Researcher: The target is a HEAT repeat domain-containing protein from Bacteroidaceae.

Target sequence: MQQIQDKIDYEWVRLLNRRLSKAEVGDYAHRLHHDEQGIASLLHALHSSKDKRIAGNAAWILSNLDKTDKEIYLSTSYDEIADFVMTPNLSIRRGLVLSILFDMPVKTHLRIDLFDFCLSGMMDKKESDSTRSMMIKFSAKICSHFPDLANELILNLELLSNEMKPSISCASKNALNYLNKSNCSRRH

Starting minibinder: MAEIQIYEYLYKRYLKLEEMLMKLEENGEGGSPFAKILRKAYYQTERSLKRLAKEIAEEIAKA

Structure prediction before any mutation:
């Protein structure tokens, strides 16, 4: 058992210590389809790797897994991944880690601390634009499942209304449209 | 129970909005555009808290 786990961990360190193309990431995600041990070992590499290139590539492959694989093999790790995205001074982009969680929404799994973290992060100009955009998108998805939180996101979007960056403006507009559609469906 | 978690979170937000509005009033900025946005959020939060409190009480009575 231990020797097999050590061999798998060494393999990811070797394979991911380089720049990957989008096609290569897709190939890894495809080959991991229905591979419980492979997915678990990749998640371990994300958490355990001190090299940001390896950790970043692991997050990228995990985020590209089929939604069914995320649901079956990653749903029990939701809290672990949510805690990881909130790690102080995280060496990889938080938006990439949030992308892993985005396709795993179970309606009943509310992490209010993660929601608050995203609300703060979308306002933080030190965060990358891609991460800020993903925090807006992720928060909007949370609000679609927990509509009572929507006004908190709307407050932030009003405060961002003068944002000059196209990616943030686009994400904000998409979030508002998404919230309006969700609110219509909860009229009862 | 998610409703309780959301209520606790929004209550903390409500108190913080109240504090921020009081400071703006003290500084003569109660009519500023920023204060108007916060005041809107404050009353919207109050409405949500009242609705959630009613829903939580109804759920407890049902159990």
């Amino acid at each position: 058992m231990q020797q097999i786990q050590d061999k798998i961990d060494y393999e990811w360190v070797r394979l991911l210590n380089r720049r990957l193309s989008k096609a290569e990431v897709g190939d890894y995600a495809h080959r991991l389809h229905h591979d419980e041990q492979g997915i678990a070992s990749l998640l371990h590499a994300l958490h355990s790797s001190k090299d940001k290139r390896i950790a970043g590539n692991a997050a990228w492959i995990l985020s590209n897994l089929d939604k069914t694989d995320k649901e079956i093999y990653l749903s029990t790790s939701y809290d672990e991944i949510a805690d990881f995205v909130m790690t102080p001074n995280l060496s990889i982009r938080r938006g990439l880690v949030l992308s892993i969680l985005f396709d795993m929404p179970v309606k009943t799994h509310l992490r209010i601390d993660l929601f608050d973290f995203c609300l703060s992060g979308m306002m933080d100009k030190k965060e990358s634009d891609s991460t800020r955009s993903m925090m807006i998108k992720f928060s909007a998805k949370i609000c679609s499942h927990f509509p009572d939180l929507a006004n908190e996101l709307i407050l932030n979007l009003e405060l961002l209304s003068n944002e000059m960056k196209p990616s943030i403006s686009c994400a904000s507009k998409n979030a508002l449209n998404y919230l309006n559609k969700s609110n219509c469906s909860r009229r009862h | 129970m998610a409703e309780i978690q959301i209520y606790e979170y929004l209550y903390k937000r409500y108190l913080k909005l109240e504090e921020m509005l009081m400071k703006l009033e003290e500084n003569g900025e109660g009519g500023s555009p920023f204060a108007k946005i916060l005041r809107k959020a404050y009353y919207q939060t109050e409405r949500s808290l009242k609705r959630l409190a009613k829903e939580i009480a109804e759920e407890i009575a049902k159990a």

Modeller: Every structure and binding effect we discuss is computed, not measured.

Researcher: The first candidate has histidine in place of the binder's Ser48, which grazes target Asp148 and Asn151, and tyrosine in place of Leu52, which rests against Asp148. What happens?

Modeller: The pair is predicted to diminish binding greatly, and no reliable pose emerges. Two rings may crowd this part of the second helix. The starting design remains the running best.

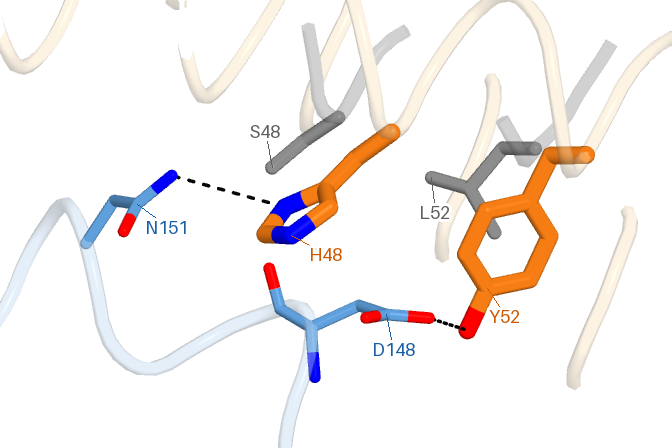
Histidine at 48 and tyrosine at 52 near target Asp148 and Asn151, with old side chains gray, new ones orange and target residues blue. These views use one predicted model apiece and draw its polar contacts as dashes; the discussion ignores those that don't recur across predictions.

Researcher: What about valine in place of Ala2, which touches target Phe146, and lysine in place of Arg13, which lies against and salt-bridges target Glu152?

Modeller: Predicted affinity is higher, and both mutations enter the running best. Val2 reaches target Leu110 as well as Phe146. Lys13 still leans on Glu152 but pairs with Asp116, while binder Thr45 gains a hydrogen bond to Glu152. Fuller hydrophobic packing or better charge pairing could be responsible.

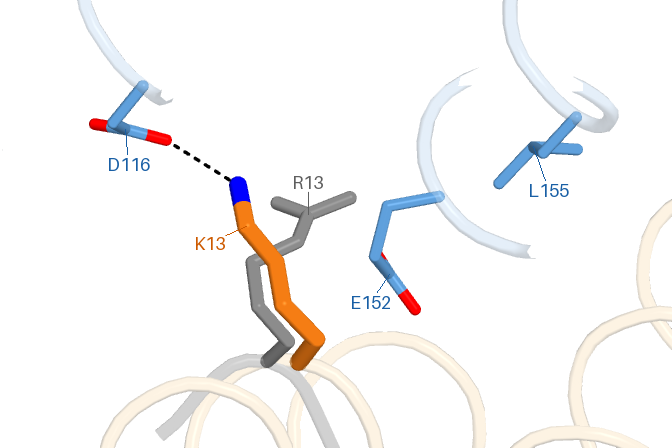
Lysine in place of Arg13, with target Asp116, Glu152 and Leu155.

Researcher: And serine in place of Lys40, which salt-bridges target Glu158, with phenylalanine in place of Leu52, beside target Asp148?

Modeller: The predicted effect is strongly negative. Ser40 has no lasting contact, and although Phe52 still meets Asp148, binder Leu10, Ala41 and Thr45 lose contacts. The missing bridge or the bulky ring may unsettle the fit.

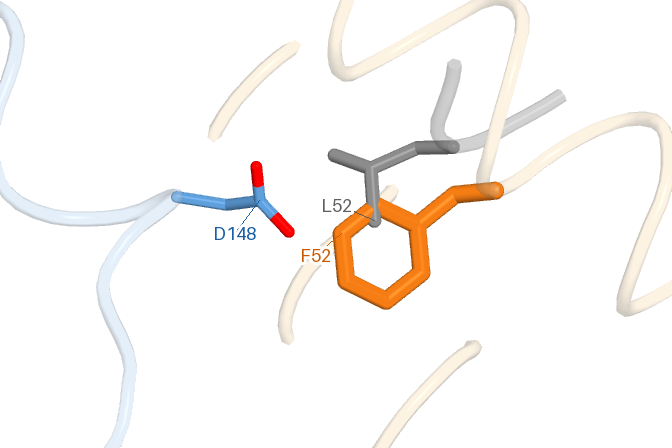
Phenylalanine in place of Leu52, with target Asp148.

Researcher: Take lysine in place of Gln44, which touches target Asn151, and glutamate in place of Arg51, which pairs with target Asp148 but sits near Arg186.

Modeller: Predicted affinity is essentially unchanged, so the running best stands. Lys44 keeps the Asn151 contact. Glu51 faces a like charge in Asp148 but bridges to target Arg187, which may compensate.

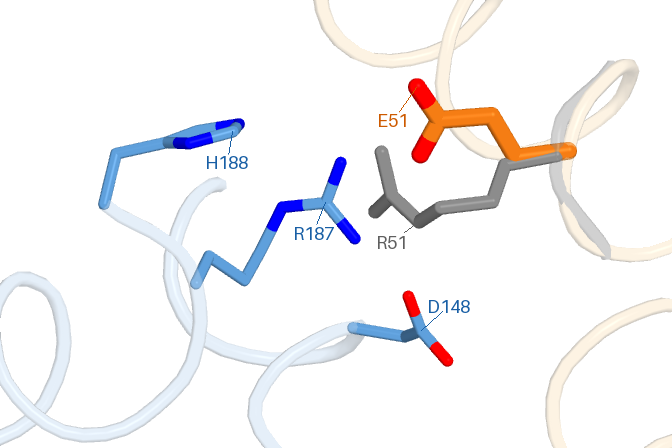
Glutamate in place of Arg51, with target Asp148, Arg187 and His188.

Researcher: Tyr9 nestles against target Ile112, Phe115, Asp116 and Leu149, hydrogen-bonding to Asp116. How does aspartate in its place fare, with arginine in place of Lys40, the partner of target Glu158?

Modeller: They are predicted to destabilize the complex severely, leaving no dependable pose. Arginine preserves the charge, so aspartate is the likelier cause: it brings a negative charge to a largely greasy patch beside an acid.

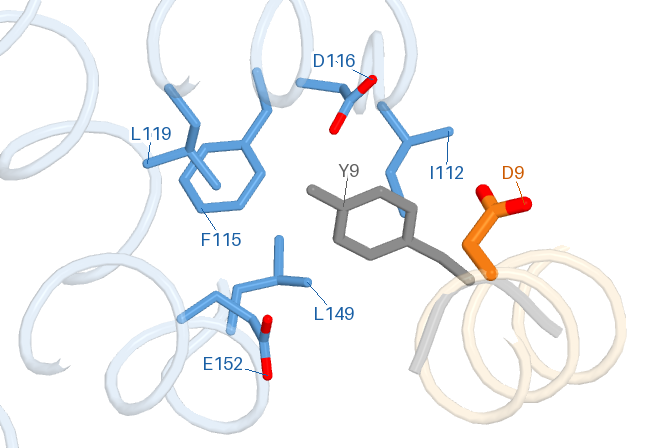
Aspartate in place of Tyr9, laid onto the earlier pose, with target Ile112, Phe115, Asp116, Leu119, Leu149 and Glu152.

Researcher: Suppose we have leucine in place of that Tyr9, and phenylalanine in place of Leu52, next to target Asp148.

Modeller: Predicted affinity is far lower. Leu9 retains target Ile112, Phe115 and Asp116 but loses Leu149 and the hydrogen bond, so it may underfill the site. Phe52, still against Asp148, could also contribute.

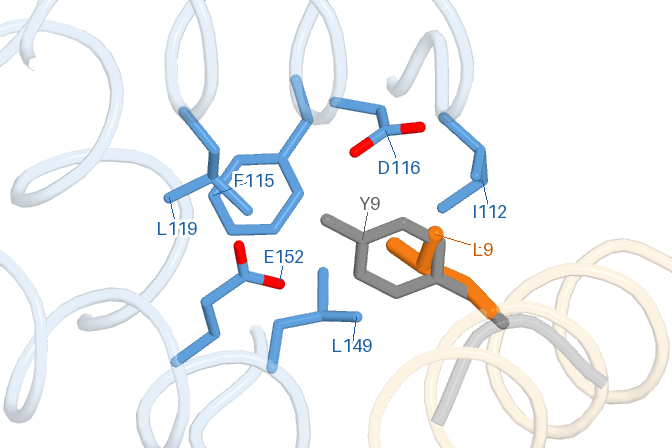
Leucine in place of Tyr9, with target Ile112, Phe115, Asp116, Leu119, Leu149 and Glu152.

Researcher: What of lysine in place of Gln5, which skims target Leu110 and Ile112, and proline in place of Thr45, which hydrogen-bonds to target Glu152?

Modeller: This candidate is predicted to diminish binding sharply. Lys5 only brushes Ile112, and Pro45 hardly reaches Glu152. Proline cannot donate a hydrogen bond and tends to distort helices, making it the stronger suspect.

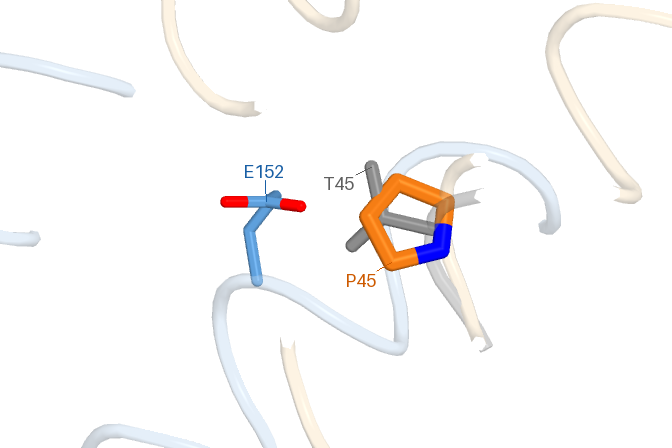
Proline in place of Thr45, with target Glu152.

Researcher: Consider serine in place of both Ile6, which packs against target Leu110, Phe146 and Leu149, and Arg51, which bridges to target Asp148.

Modeller: A large negative effect is predicted, with no trustworthy pose. Since position 51 tolerated glutamate earlier, losing Ile6's hydrophobic bulk probably matters more.

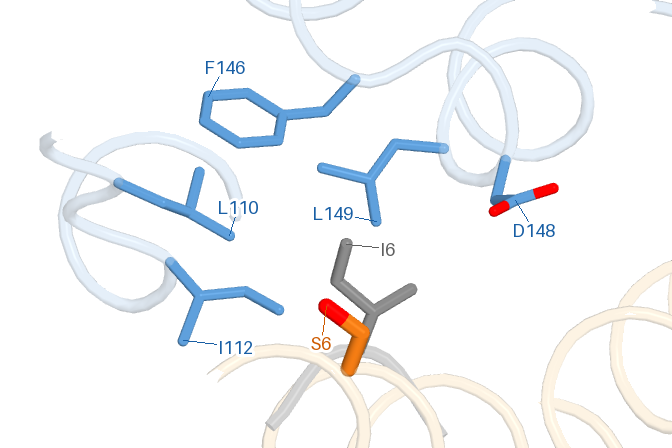
Serine in place of Ile6, laid onto the earlier pose, with target Leu110, Ile112, Phe146, Asp148 and Leu149.

Researcher: How about isoleucine in place of both Lys13, which bridges to target Asp116 and touches Glu152, and Ala41, which meets target Leu155?

Modeller: Predicted affinity falls steeply, and the binder shifts. Ile13 touches Glu152 but has no salt bridge, while Ile41 meets Asn151 instead of Leu155. Lost charge pairing and crowding at 41 are both plausible causes.

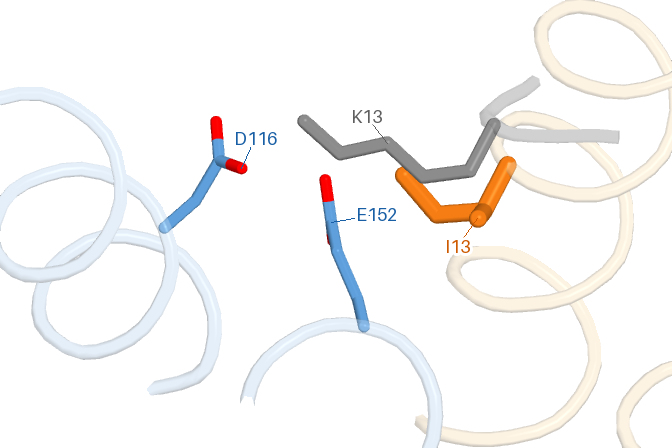
Isoleucine in place of Lys13, with target Asp116 and Glu152.

Researcher: And glutamate in place of Leu10, which lies against target Glu152, with valine in place of Gln44, against target Asn151?

Modeller: They are predicted to destabilize the complex. Glu10 hydrogen-bonds to Asn151, but Val44 scarcely reaches that residue, and binder Thr45 loses its bond to Glu152. Another acid near target Asp148 and Glu152 may be unwelcome.

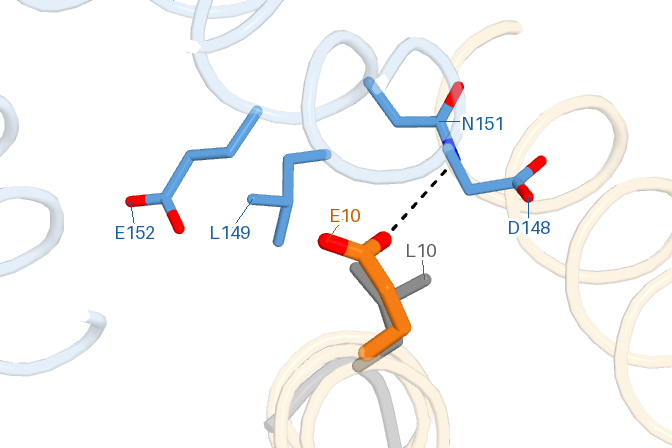
Glutamate in place of Leu10, with target Asp148, Leu149, Asn151 and Glu152.

Researcher: This candidate has isoleucine in place of Ala41, facing target Leu155, and arginine in place of Leu52, facing target Asp148.

Modeller: The predicted effect is heavily negative. Arg52 gains a salt bridge to Asp148, and Ile41 touches Asn151 and Leu155, yet binder Val2, Leu10 and Lys40 lose contacts. The larger side chains may prop the surfaces apart.

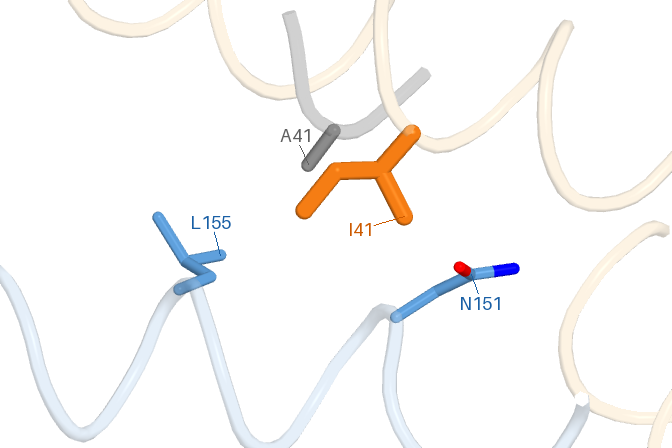
Isoleucine in place of Ala41, with target Asn151 and Leu155.

Researcher: What follows from glutamine in place of Ile4, which has no stable target contact, and lysine in place of Leu17, which just grazes target Leu155?

Modeller: The pair is predicted to boost binding and joins the running best. Lys17 forms a salt bridge with target Glu152, though binder Val2 loses touch with Leu110. Gln4 stays clear of the target, so the new bridge is the likelier explanation.

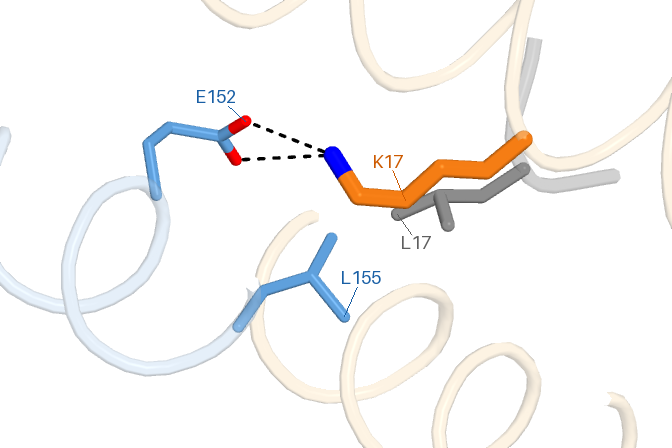
Lysine in place of Leu17, with target Glu152 and Leu155.

Researcher: Next is phenylalanine in place of Leu10, against target Glu152, and leucine in place of Ala41, against target Leu155.

Modeller: Predicted affinity is much lower. Phe10 meets target Asp148 and Leu149 instead, and Leu41 adds Asn151, but binder Thr45 and Leu52 lose their contacts. Again, extra bulk seems to disturb the fit.

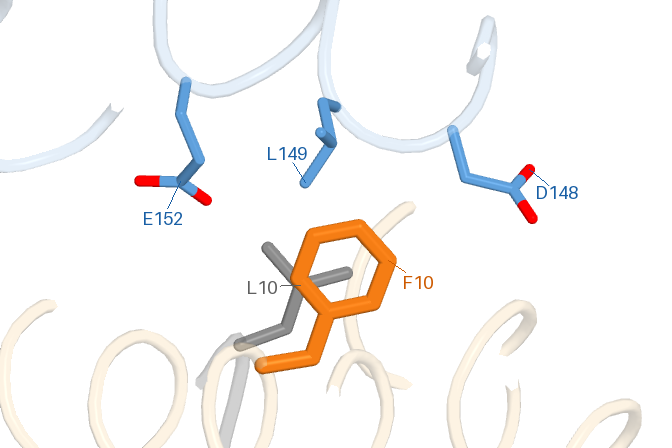
Phenylalanine in place of Leu10, with target Asp148, Leu149 and Glu152.

Researcher: What about phenylalanine in place of Tyr9 and tyrosine in place of Lys13? The old residues engage target Asp116 by a hydrogen bond and a salt bridge, respectively.

Modeller: The predicted effect is negative. Phe9 keeps the packing and adds target Glu152, but lacks the hydroxyl. Tyr13 hydrogen-bonds to Asp116, and binder Lys12 takes up a bridge to it. These substitutes apparently do not match the original arrangement.

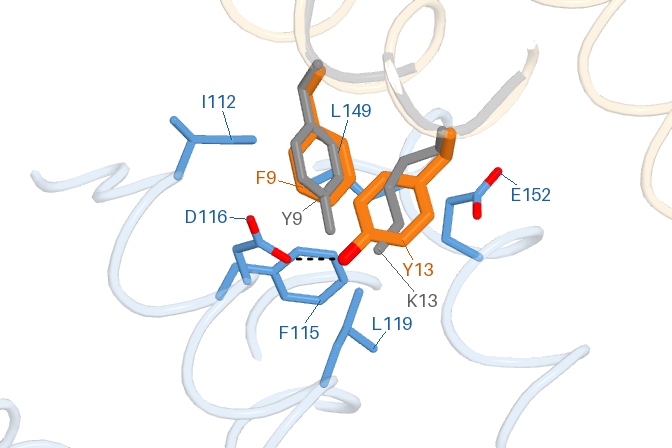
Phenylalanine at 9 and tyrosine at 13, with target Ile112, Phe115, Asp116, Leu119, Leu149 and Glu152.

Researcher: And serine in place of Met1 with lysine in place of Met22, where neither methionine steadily touches the target?

Modeller: Predicted binding hardly moves, presumably because the new residues also stay off the interface. Neither is kept.

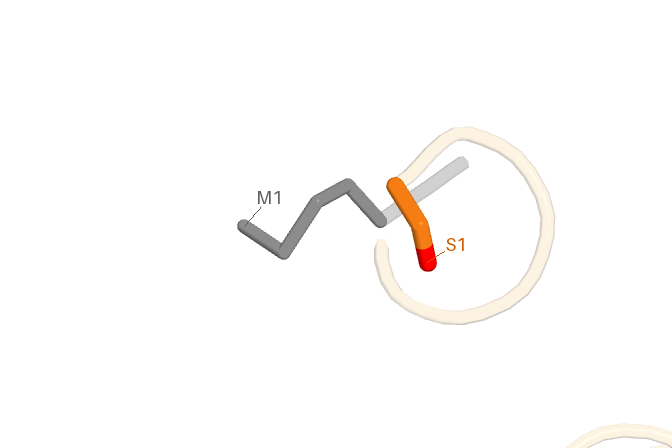
Serine in place of Met1, with no target residue close enough to draw.

Researcher: Then phenylalanine in place of Gln5, which brushes target Leu110 and Ile112, and methionine in place of Phe34, which rests on target Leu159?

Modeller: Predicted affinity is about level, and the running best holds. Phe5 merely skims Ile112, while Met34 keeps the Leu159 contact, suggesting that a flexible hydrophobic chain can replace the ring.

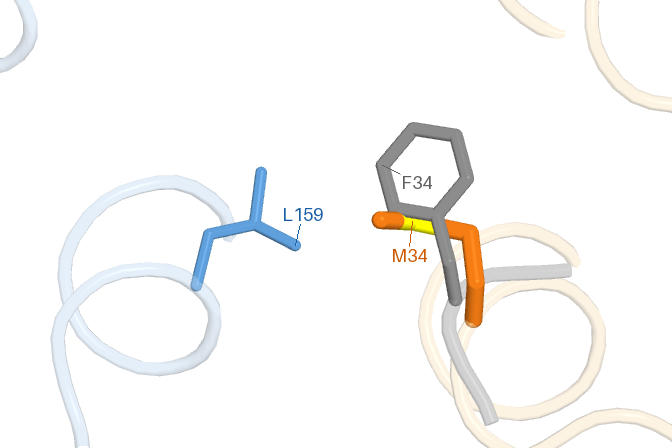
Methionine in place of Phe34, with target Leu159.

Researcher: Which design is best overall?

Modeller: The one carrying Val2, Gln4, Lys13 and Lys17. Its predicted affinity is higher than the starting design's, and its interface is modelled with confidence.

Final sequence: MVEQQIYEYLYKKYLKKEEMLMKLEENGEGGSPFAKILRKAYYQTERSLKRLAKEIAEEIAKA

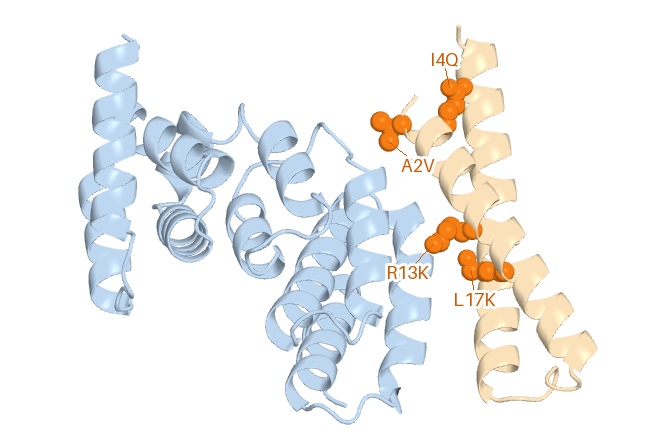
The final complex, with the target pale blue, the binder pale orange and side chains that differ from the start as orange spheres.

Researcher: What does this target want from a binder?

Modeller: Mutations came in pairs, so individual roles are inferred. On the first helix, the predictions favor hydrophobic Val2 and Ile6 against the target patch of Leu110, Phe146 and Leu149. They favor tyrosine at 9, whose ring covers target Ile112, Phe115 and Leu149 while its hydroxyl reaches Asp116. Leucine suits position 10, and lysines at 13 and 17 complement target Asp116 and Glu152.

On the second helix, they favor hydrophobic residues at 34 and 37 against target Leu159, a small alanine at 41 against Leu155, and threonine at 45 for bonding to Glu152. Positions 44 and 51 appear more forgiving. The predictions argue against extra bulk at 10, 41, 48 and 52, smaller side chains at 6 and 9, acids at 9 and 10, and proline at 45.